Designing a nanobody against the transcriptional regulator YdaS

The target is YdaS, a Cro-superfamily DNA-binding transcriptional regulator from Herbaspirillum.

Target sequence: MTLLQFLNSLSPESRARLAVHCETSFEYLRQIGYGNRPCSPKIAVCIERESGGIITRKSLFPNDWEKVWPELAVEELSSRSELG

Starting nanobody, numbered sequentially along the chain: QVQLVESGGGLVQAGGSLRLSCAASGYISSSYNIGWFRQAPGKEREGVAAMLYDGDSPLYADSVKGRFTISRDKGKNTVYLQMDSLKPEDTATYYCAATYYGSGGGFTYQWGQGTQVTVSS

Structure prediction before any mutation:
């Protein structure tokens, strides 16, 4: 699922809620989806949270996610071990 | 801290159906999303379906849309994944996870232990 597909699937109420939770406008999010604006790390975190993990930070930063979020590799190992 | 327990996995023939359950216990913040994820051997974990915290339209990965249905039992903090028209490529360990806002401005996943789904041709 692409970011645009996610955004287009939302009801008007959910679009407003997403914009508030991400502290931006829905139109700015749509411009990110079109490739007209860069996705900031803050917005990438919000998109992953608000999509329930269907859209991931790694998918929004495919080349640089480890440099931006080195804890994702460490956090994944810790979470899996503690769940056992 | 919330604990999540998946159940309902098993071995099924292609074209068959299974219903997975994710039971949540412990303290759960009102600001969270619950979803289903899967991981096949040698592949990255992928999101399958998500239920947003306000009961808005559920989300599905393109590979399962029209075949899988996520639902929630409001009375028992349980989320279900109905899997119909199963294919061998659906074979994976299925996890439920809760996603909620962290105090530091980020968020965290809380993972279950997983349940195996095997679809034979």
């Amino acid at each position: 699922m692409t970011l645009l597909q996610f955004l287009n699937s939302l009801s008007p109420e959910s679009r407003a809620r997403l914009a508030v939770h991400c502290e931006t406008s829905f139109e700015y999010l749509r411009q990110i989806g079109y490739g007209n604006r860069p996705c900031s790390p803050k917005i990438a975190v919000c998109i992953e949270r608000e999509s329930g993990g269907i859209i991931t930070r790694k998918s929004l930063f495919p080349n640089d996610w480890e440099k931006v979020w080195p804890e994702l590799a460490v956090e994944e190992l810790s979470s899996r071990s503690e769940l056992g | 801290q919330v604990q999540l327990v998946e159940s309902g996995g098993g071995l099924v023939q292609a074209g068959g159906s299974l219903r997975l359950s994710c039971a949540a216990s412990g303290y759960i913040s009102s600001s969270y999303n619950i979803g289903w994820f899967r991981q096949a051997p040698g592949k990255e974990r992928e999101g399958v379906a998500a239920m947003l915290y306000d009961g808005d339209s559920p989300l599905y990965a393109d590979s399962v849309k029209g075949r899988f249905t996520i639902s929630r039992d409001k009375g028992k903090n349980t989320v279900y994944l109905q899997m119909d028209s199963l294919k061998p490529e659906d074979t994976a360990t299925y996890y439920c996870a809760a996603t909620y806002y962290g105090s530091g401005g980020g968020f965290t996943y809380q993972w279950g232990q997983g349940t195996q789904v095997t679809v034979s041709s």

Every structure and binding outcome described here is computed, not measured.

The first design changes the nanobody's Asn33 to Lys in CDR1 and Leu59 to Met in CDR2. Predicted affinity decreases sharply. Asn33 hydrogen-bonds to the backbone of target Arg49, and Leu59 lies against target Phe6, Ser51 and Ile54. The variant has no reliable pose. Long, flexible replacements may suit these sites poorly, but their effects cannot be separated. The starting sequence remains the working design.

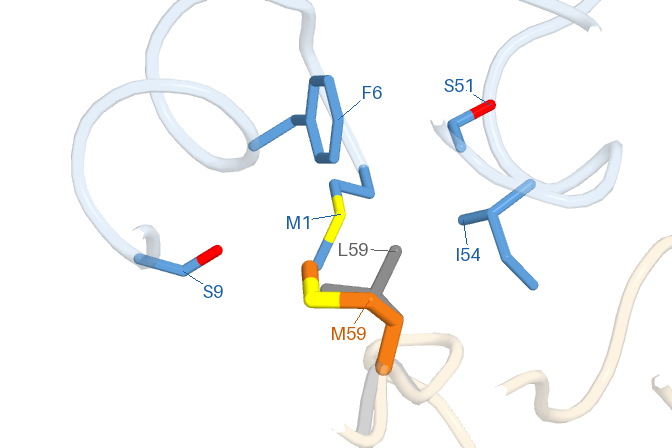
Leu59 to Met, overlaid on the earlier pose near target Phe6, Ser51 and Ile54, with the old side chain gray, the new one orange and target residues blue. The close-ups each come from a single predicted structure, whose polar contacts are dashed; some don't hold up in repeat predictions, and the text doesn't count them.

With Tyr101 to Gly and Tyr109 to Leu, both in CDR3, the design comes out behind in the prediction. Tyr101 rests on target Arg49, while Tyr109 hydrogen-bonds to target Glu48 and touches Gly53. The new binding geometry is uncertain, but losing both rings and the hydroxyl at 109 plausibly costs packing and polar contact. Neither edit is kept.

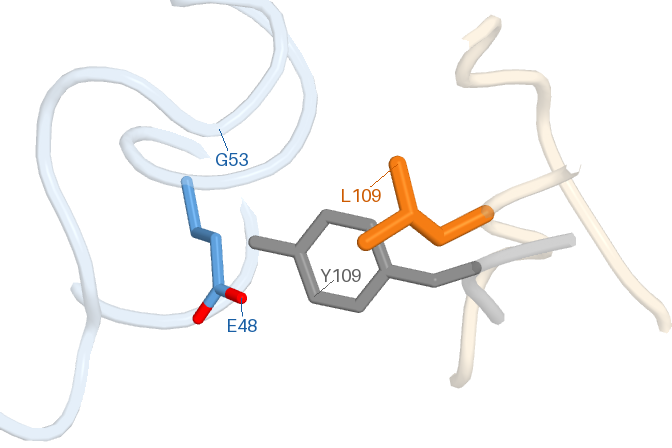
Tyr109 to Leu beside target Glu48 and Gly53.

Changing Asn33 to Gln alone leaves predicted affinity about the same. The longer amide hydrogen-bonds to the backbone of target Gly52 instead of Arg49, apparently an even exchange. The working design keeps Asn33.

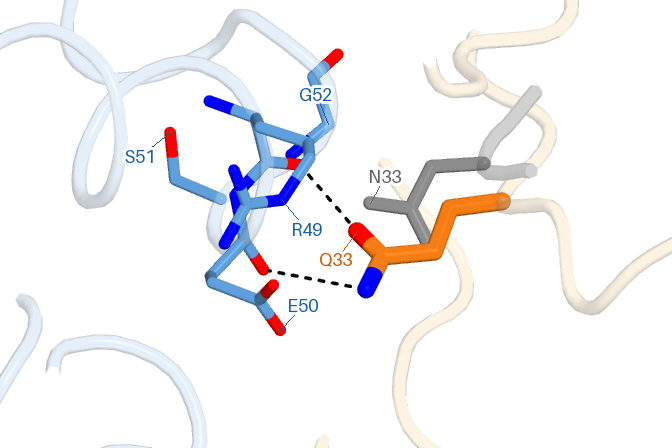
Asn33 to Gln beside target Arg49 and Gly52.

Tyr53 to Lys in CDR2, together with Gly105 to Ile in CDR3, puts the design far behind in the prediction. Tyr53 lies against target Arg17, and Gly105 only grazes target Val45. No dependable pose emerges. A branched side chain replacing glycine could crowd the interface or strain the loop, though Lys53 may also contribute. Both edits are dropped.

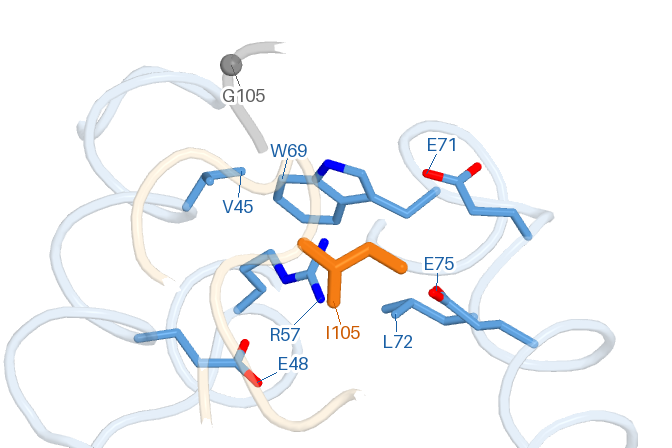
Gly105 to Ile, overlaid on the earlier pose near target Val45, Glu48 and Arg57.

After Thr99 to Val in CDR3, predicted affinity is essentially unchanged. Valine, similar in shape, keeps the contact with target Arg49, and both it and the nanobody's Asn33 now touch target Gly52. The threonine hydroxyl seems dispensable, but the edit is not adopted.

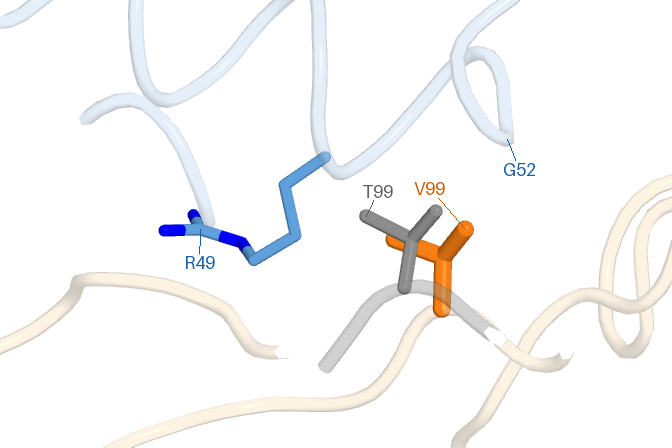
Thr99 to Val beside target Arg49 and Gly52.

The next design combines Tyr53 to His with Tyr109 to Phe, and predicted affinity decreases. Histidine offers a smaller ring to target Arg17, and phenylalanine lacks the hydroxyl to bond with target Glu48. Either loss could matter, and the variant cannot be placed with confidence. The working design stands.

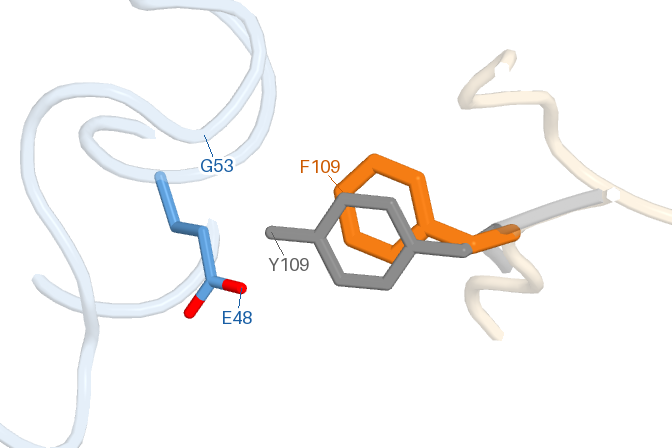
Tyr109 to Phe, overlaid on the earlier pose near target Glu48 and Gly53.

Pairing Asn33 to Asp with Asp54 to Gln in CDR2 brings a large decrease in predicted affinity. Asp54 has no stable contact at this stage, whereas Asn33 bonds to the backbone of target Arg49. The new pose is unresolved, but aspartate cannot donate a hydrogen bond as an amide can, which may explain the loss. The pair is discarded.

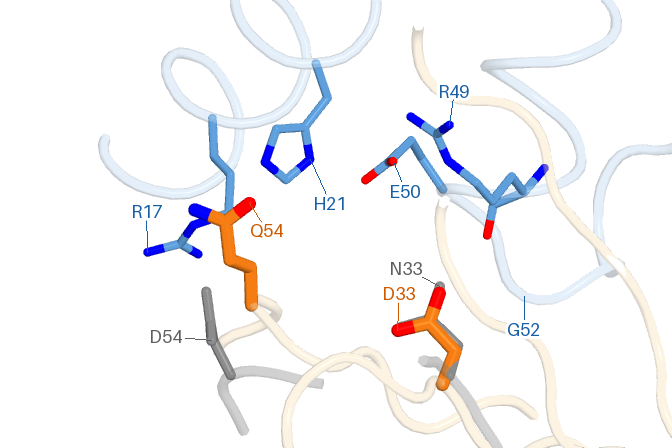
Asn33 to Asp and Asp54 to Gln, overlaid on the earlier pose near target Arg17, Arg49 and Gly52.

A design carrying Leu52 to Val in CDR2 and Tyr109 to Leu comes out far behind in the prediction. Valine may be too short to reach target Ser51 as Leu52 does, and Leu109 cannot hydrogen-bond to target Glu48. Without a trustworthy pose, these remain inferences. Neither edit goes forward.

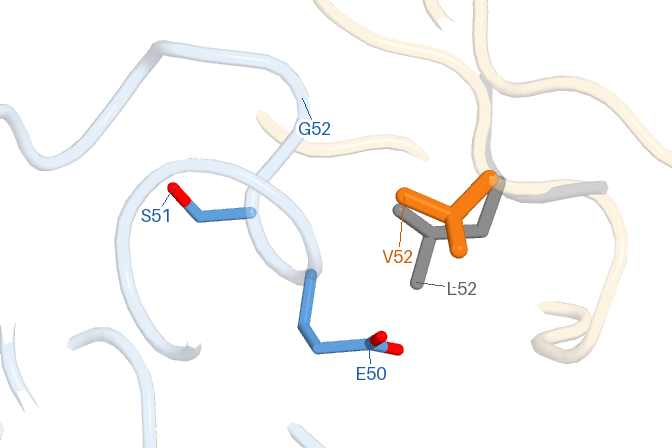
Leu52 to Val, overlaid on the earlier pose near target Glu50, Ser51 and Gly52.

With Tyr53 to Arg and Asp56 to Ser, both in CDR2, predicted affinity increases. Where tyrosine lay against target Arg17, arginine forms a salt bridge with target Glu50 and a hydrogen bond to His21. Serine removes a negative charge close to target Glu13 and brushes Leu10 and Ser14. The nanobody's Asp54 also gains a hydrogen bond to target Ser14. Better charge matching is a likely cause, though neither edit is tested alone. This becomes the working design.

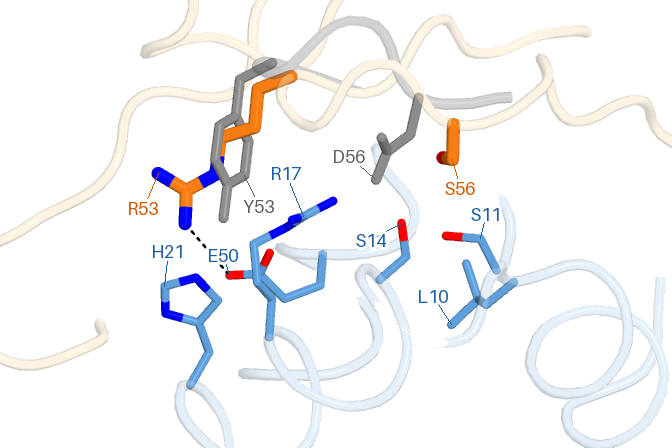
Tyr53 to Arg and Asp56 to Ser among target Ser14, Arg17, His21 and Glu50.

Asp54 to Phe, made with Phe107 to His in CDR3, decreases predicted affinity steeply. In the working design, Asp54 bonds to target Ser14 and forms a salt bridge with Arg17, which phenylalanine cannot do. Phe107 covers target Val45, Glu48 and Arg49, where histidine would offer less nonpolar surface. The variant finds no convincing pose and is set aside.

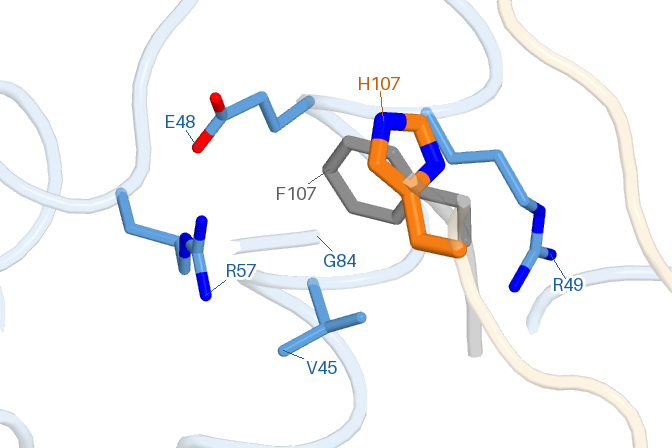
Phe107 to His, overlaid on the earlier pose near target Val45, Glu48 and Arg49.

Tyr101 to Val and Phe107 to Lys together leave the design well behind in the prediction. Both original rings contact target Arg49, and Tyr101 now also bonds to that residue's backbone and touches target Glu50. The new arrangement is uncertain, but stripping these rings and placing a positive charge near an arginine is probably unfavorable. Both rings stay.

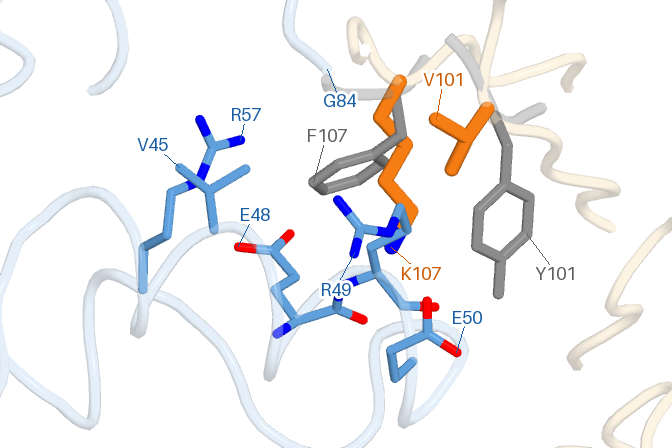
Phe107 to Lys and Tyr101 to Val, overlaid on the earlier pose near target Val45, Arg49 and Glu50.

The single edit Tyr101 to Phe comes out ahead in the prediction. The ring still lies against target Arg49 and Glu50, although the hydrogen bond to the Arg49 backbone disappears. The contacts alone do not explain the gain; perhaps the bond did not repay the cost of pulling the hydroxyl out of water. Phe101 joins the working design.

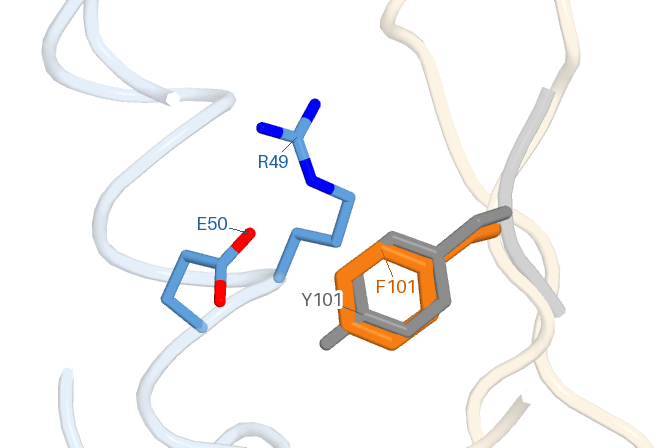
Tyr101 to Phe beside target Arg49 and Glu50.

When Leu59 to Phe is combined with Thr99 to Tyr, predicted affinity decreases greatly. Leu59 sits among target Met1, Phe6, Ser51 and Ile54, and Thr99 lightly touches target Arg49 and Gly52. Either site may lack room for a ring, though no firm pose is available to show it. The edits are dropped.

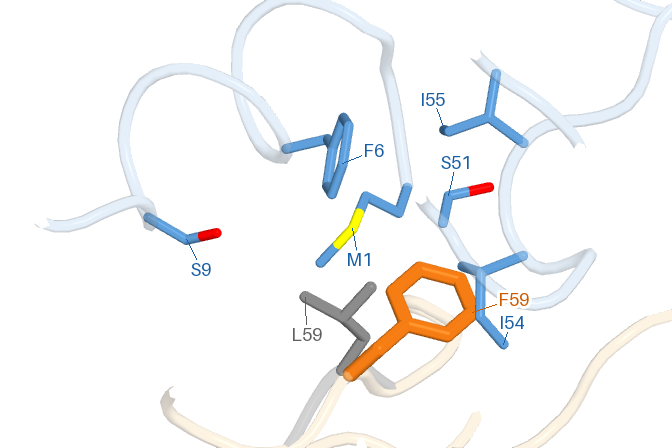
Leu59 to Phe, overlaid on the earlier pose near target Met1, Phe6 and Ile54.

Ile28 to Thr in CDR1 makes no appreciable difference to predicted affinity. Neither side chain has a lasting contact with the target, which is consistent with that result. The working design retains Ile28.

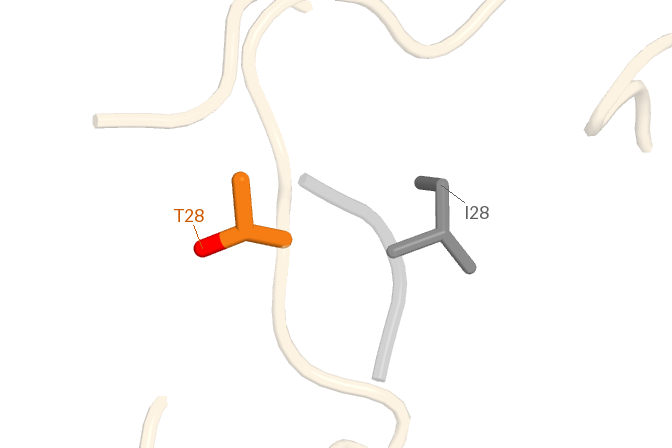
Ile28 to Thr, with the old nanobody overlaid on the new pose and no target residue close enough to draw.

Changing Leu52 to Ser and Phe101 to Trp sends the design far behind in the prediction. Serine offers little to replace leucine's packing against target Ser51, and tryptophan may be too bulky beside target Arg49 and Glu50. The pose is unreliable, and either edit could be responsible. Neither is retained.

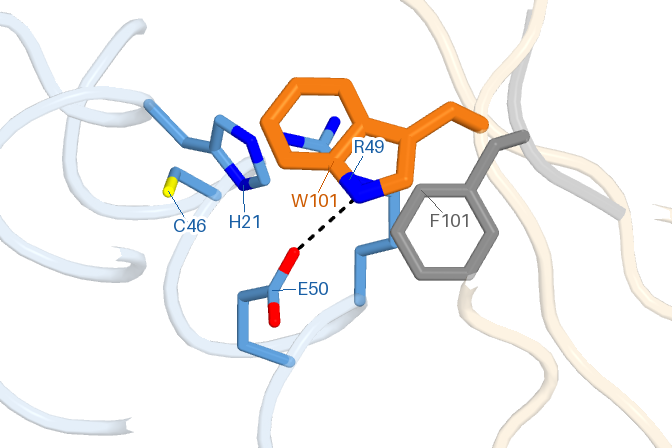
Phe101 to Trp near target His21, Arg49 and Glu50.

Ser57 to Thr in CDR2 and Gly102 to Leu in CDR3 together increase predicted affinity. Neither position holds a steady contact with the target before or after, so the contacts offer no explanation. An effect on loop shape is possible. Both edits enter the working design.

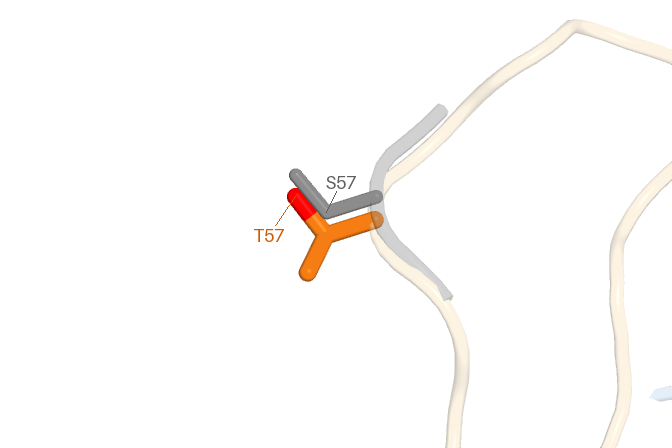
Ser57 to Thr, with no target residue close enough to draw.

With Ser31 to Asp in CDR1 and Tyr100 to Ile in CDR3, the design comes out ahead in the prediction. Old and new residues alike make no persistent target contact. However, the nanobody's Arg53 regains its bonds to target His21 and Glu50, which had lapsed in the working design, suggesting an indirect effect on how the loops sit. Both edits are carried forward.

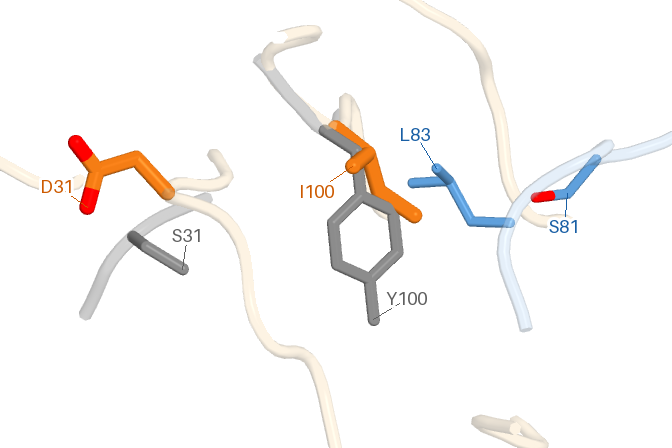
Tyr100 to Ile and Ser31 to Asp, shown with target Ser81 and Leu83.

Arg53 to Asn combined with Leu59 to Phe produces a large decrease in predicted affinity. Shorter and uncharged, asparagine loses the links to target His21 and Glu50. Phe59 keeps target Met1 and Phe6 but trades Ser51 and Ile54 for Ser9, and the nanobody's Asp62 loses its hydrogen bond to the target's Met1 backbone. Both edits may contribute, and the working design is unchanged.

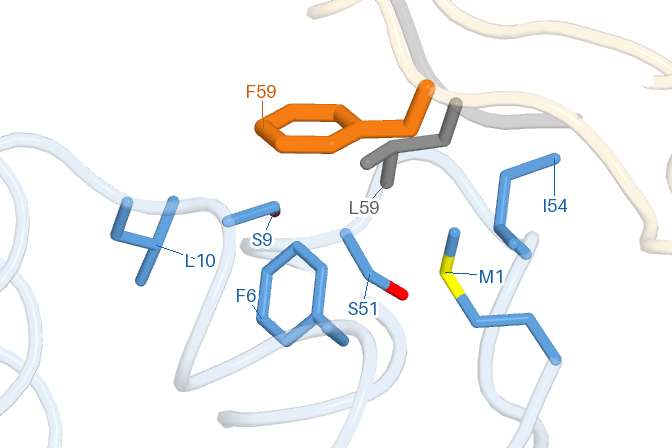
Leu59 to Phe among target Met1, Phe6, Ser9 and Ile54.

A design with Asn33 to Asp and Leu102 to Phe comes out far behind in the prediction. Leu102 has no stable target contact, while Asn33 bonds to the backbone of target Arg49 and touches Gly52. No reliable pose results. As before, losing the amide is a plausible cause, though it is not isolated. Neither edit is kept.

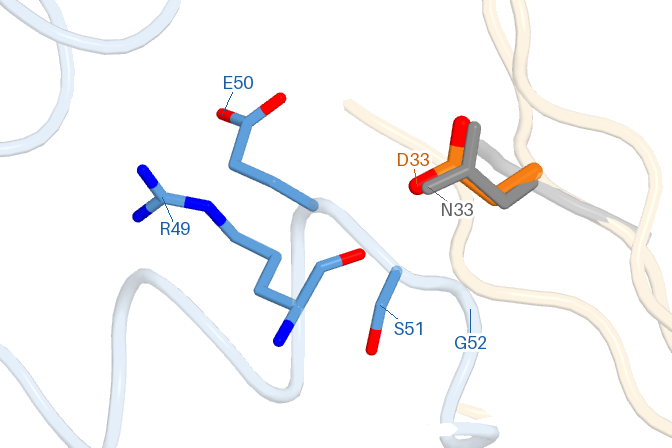
Asn33 to Asp, overlaid on the earlier pose near target Arg49 and Gly52.

The best design overall carries Asp31, Arg53, Ser56, Thr57, Ile100, Phe101 and Leu102. It comes out far ahead of the starting nanobody in the prediction, with a confidently modelled interface.

Final sequence: QVQLVESGGGLVQAGGSLRLSCAASGYISSDYNIGWFRQAPGKEREGVAAMLRDGSTPLYADSVKGRFTISRDKGKNTVYLQMDSLKPEDTATYYCAATIFLSGGGFTYQWGQGTQVTVSS

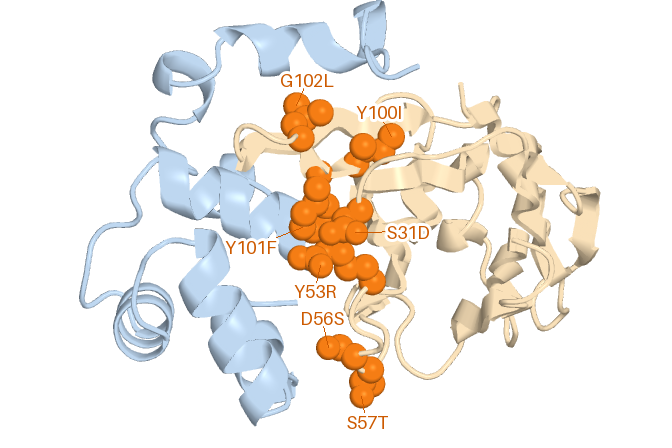
The final complex, with the target pale blue, the nanobody pale orange and side chains that differ from the start as orange spheres.

The predictions favor a binder that wraps the target's helix and loop from Val45 to Ile54. On the nanobody, they favor phenylalanines at 101 and 107 against target Arg49, a small residue at 99, a neutral amide at 33 for the target backbone, and Tyr109 bonding to target Glu48. Leucines at 52 and 59 cover target Ser51 and the nonpolar patch around Phe6 and Ile54, supported by framework Phe37 on target Gly53.

Around this core, the predictions favor matched charges: Arg53 facing target Glu50 and His21, Asp54 facing target Arg17, framework Glu44 facing target Lys58, and neutral Ser56 bonding to target Ser14. They argue against charge at 33, shortening Leu52, rings at 59 or 99, bulk at 105, and replacing Phe107 or Tyr109. These cautions come from paired edits, so they apply more firmly to the combinations than to any single position.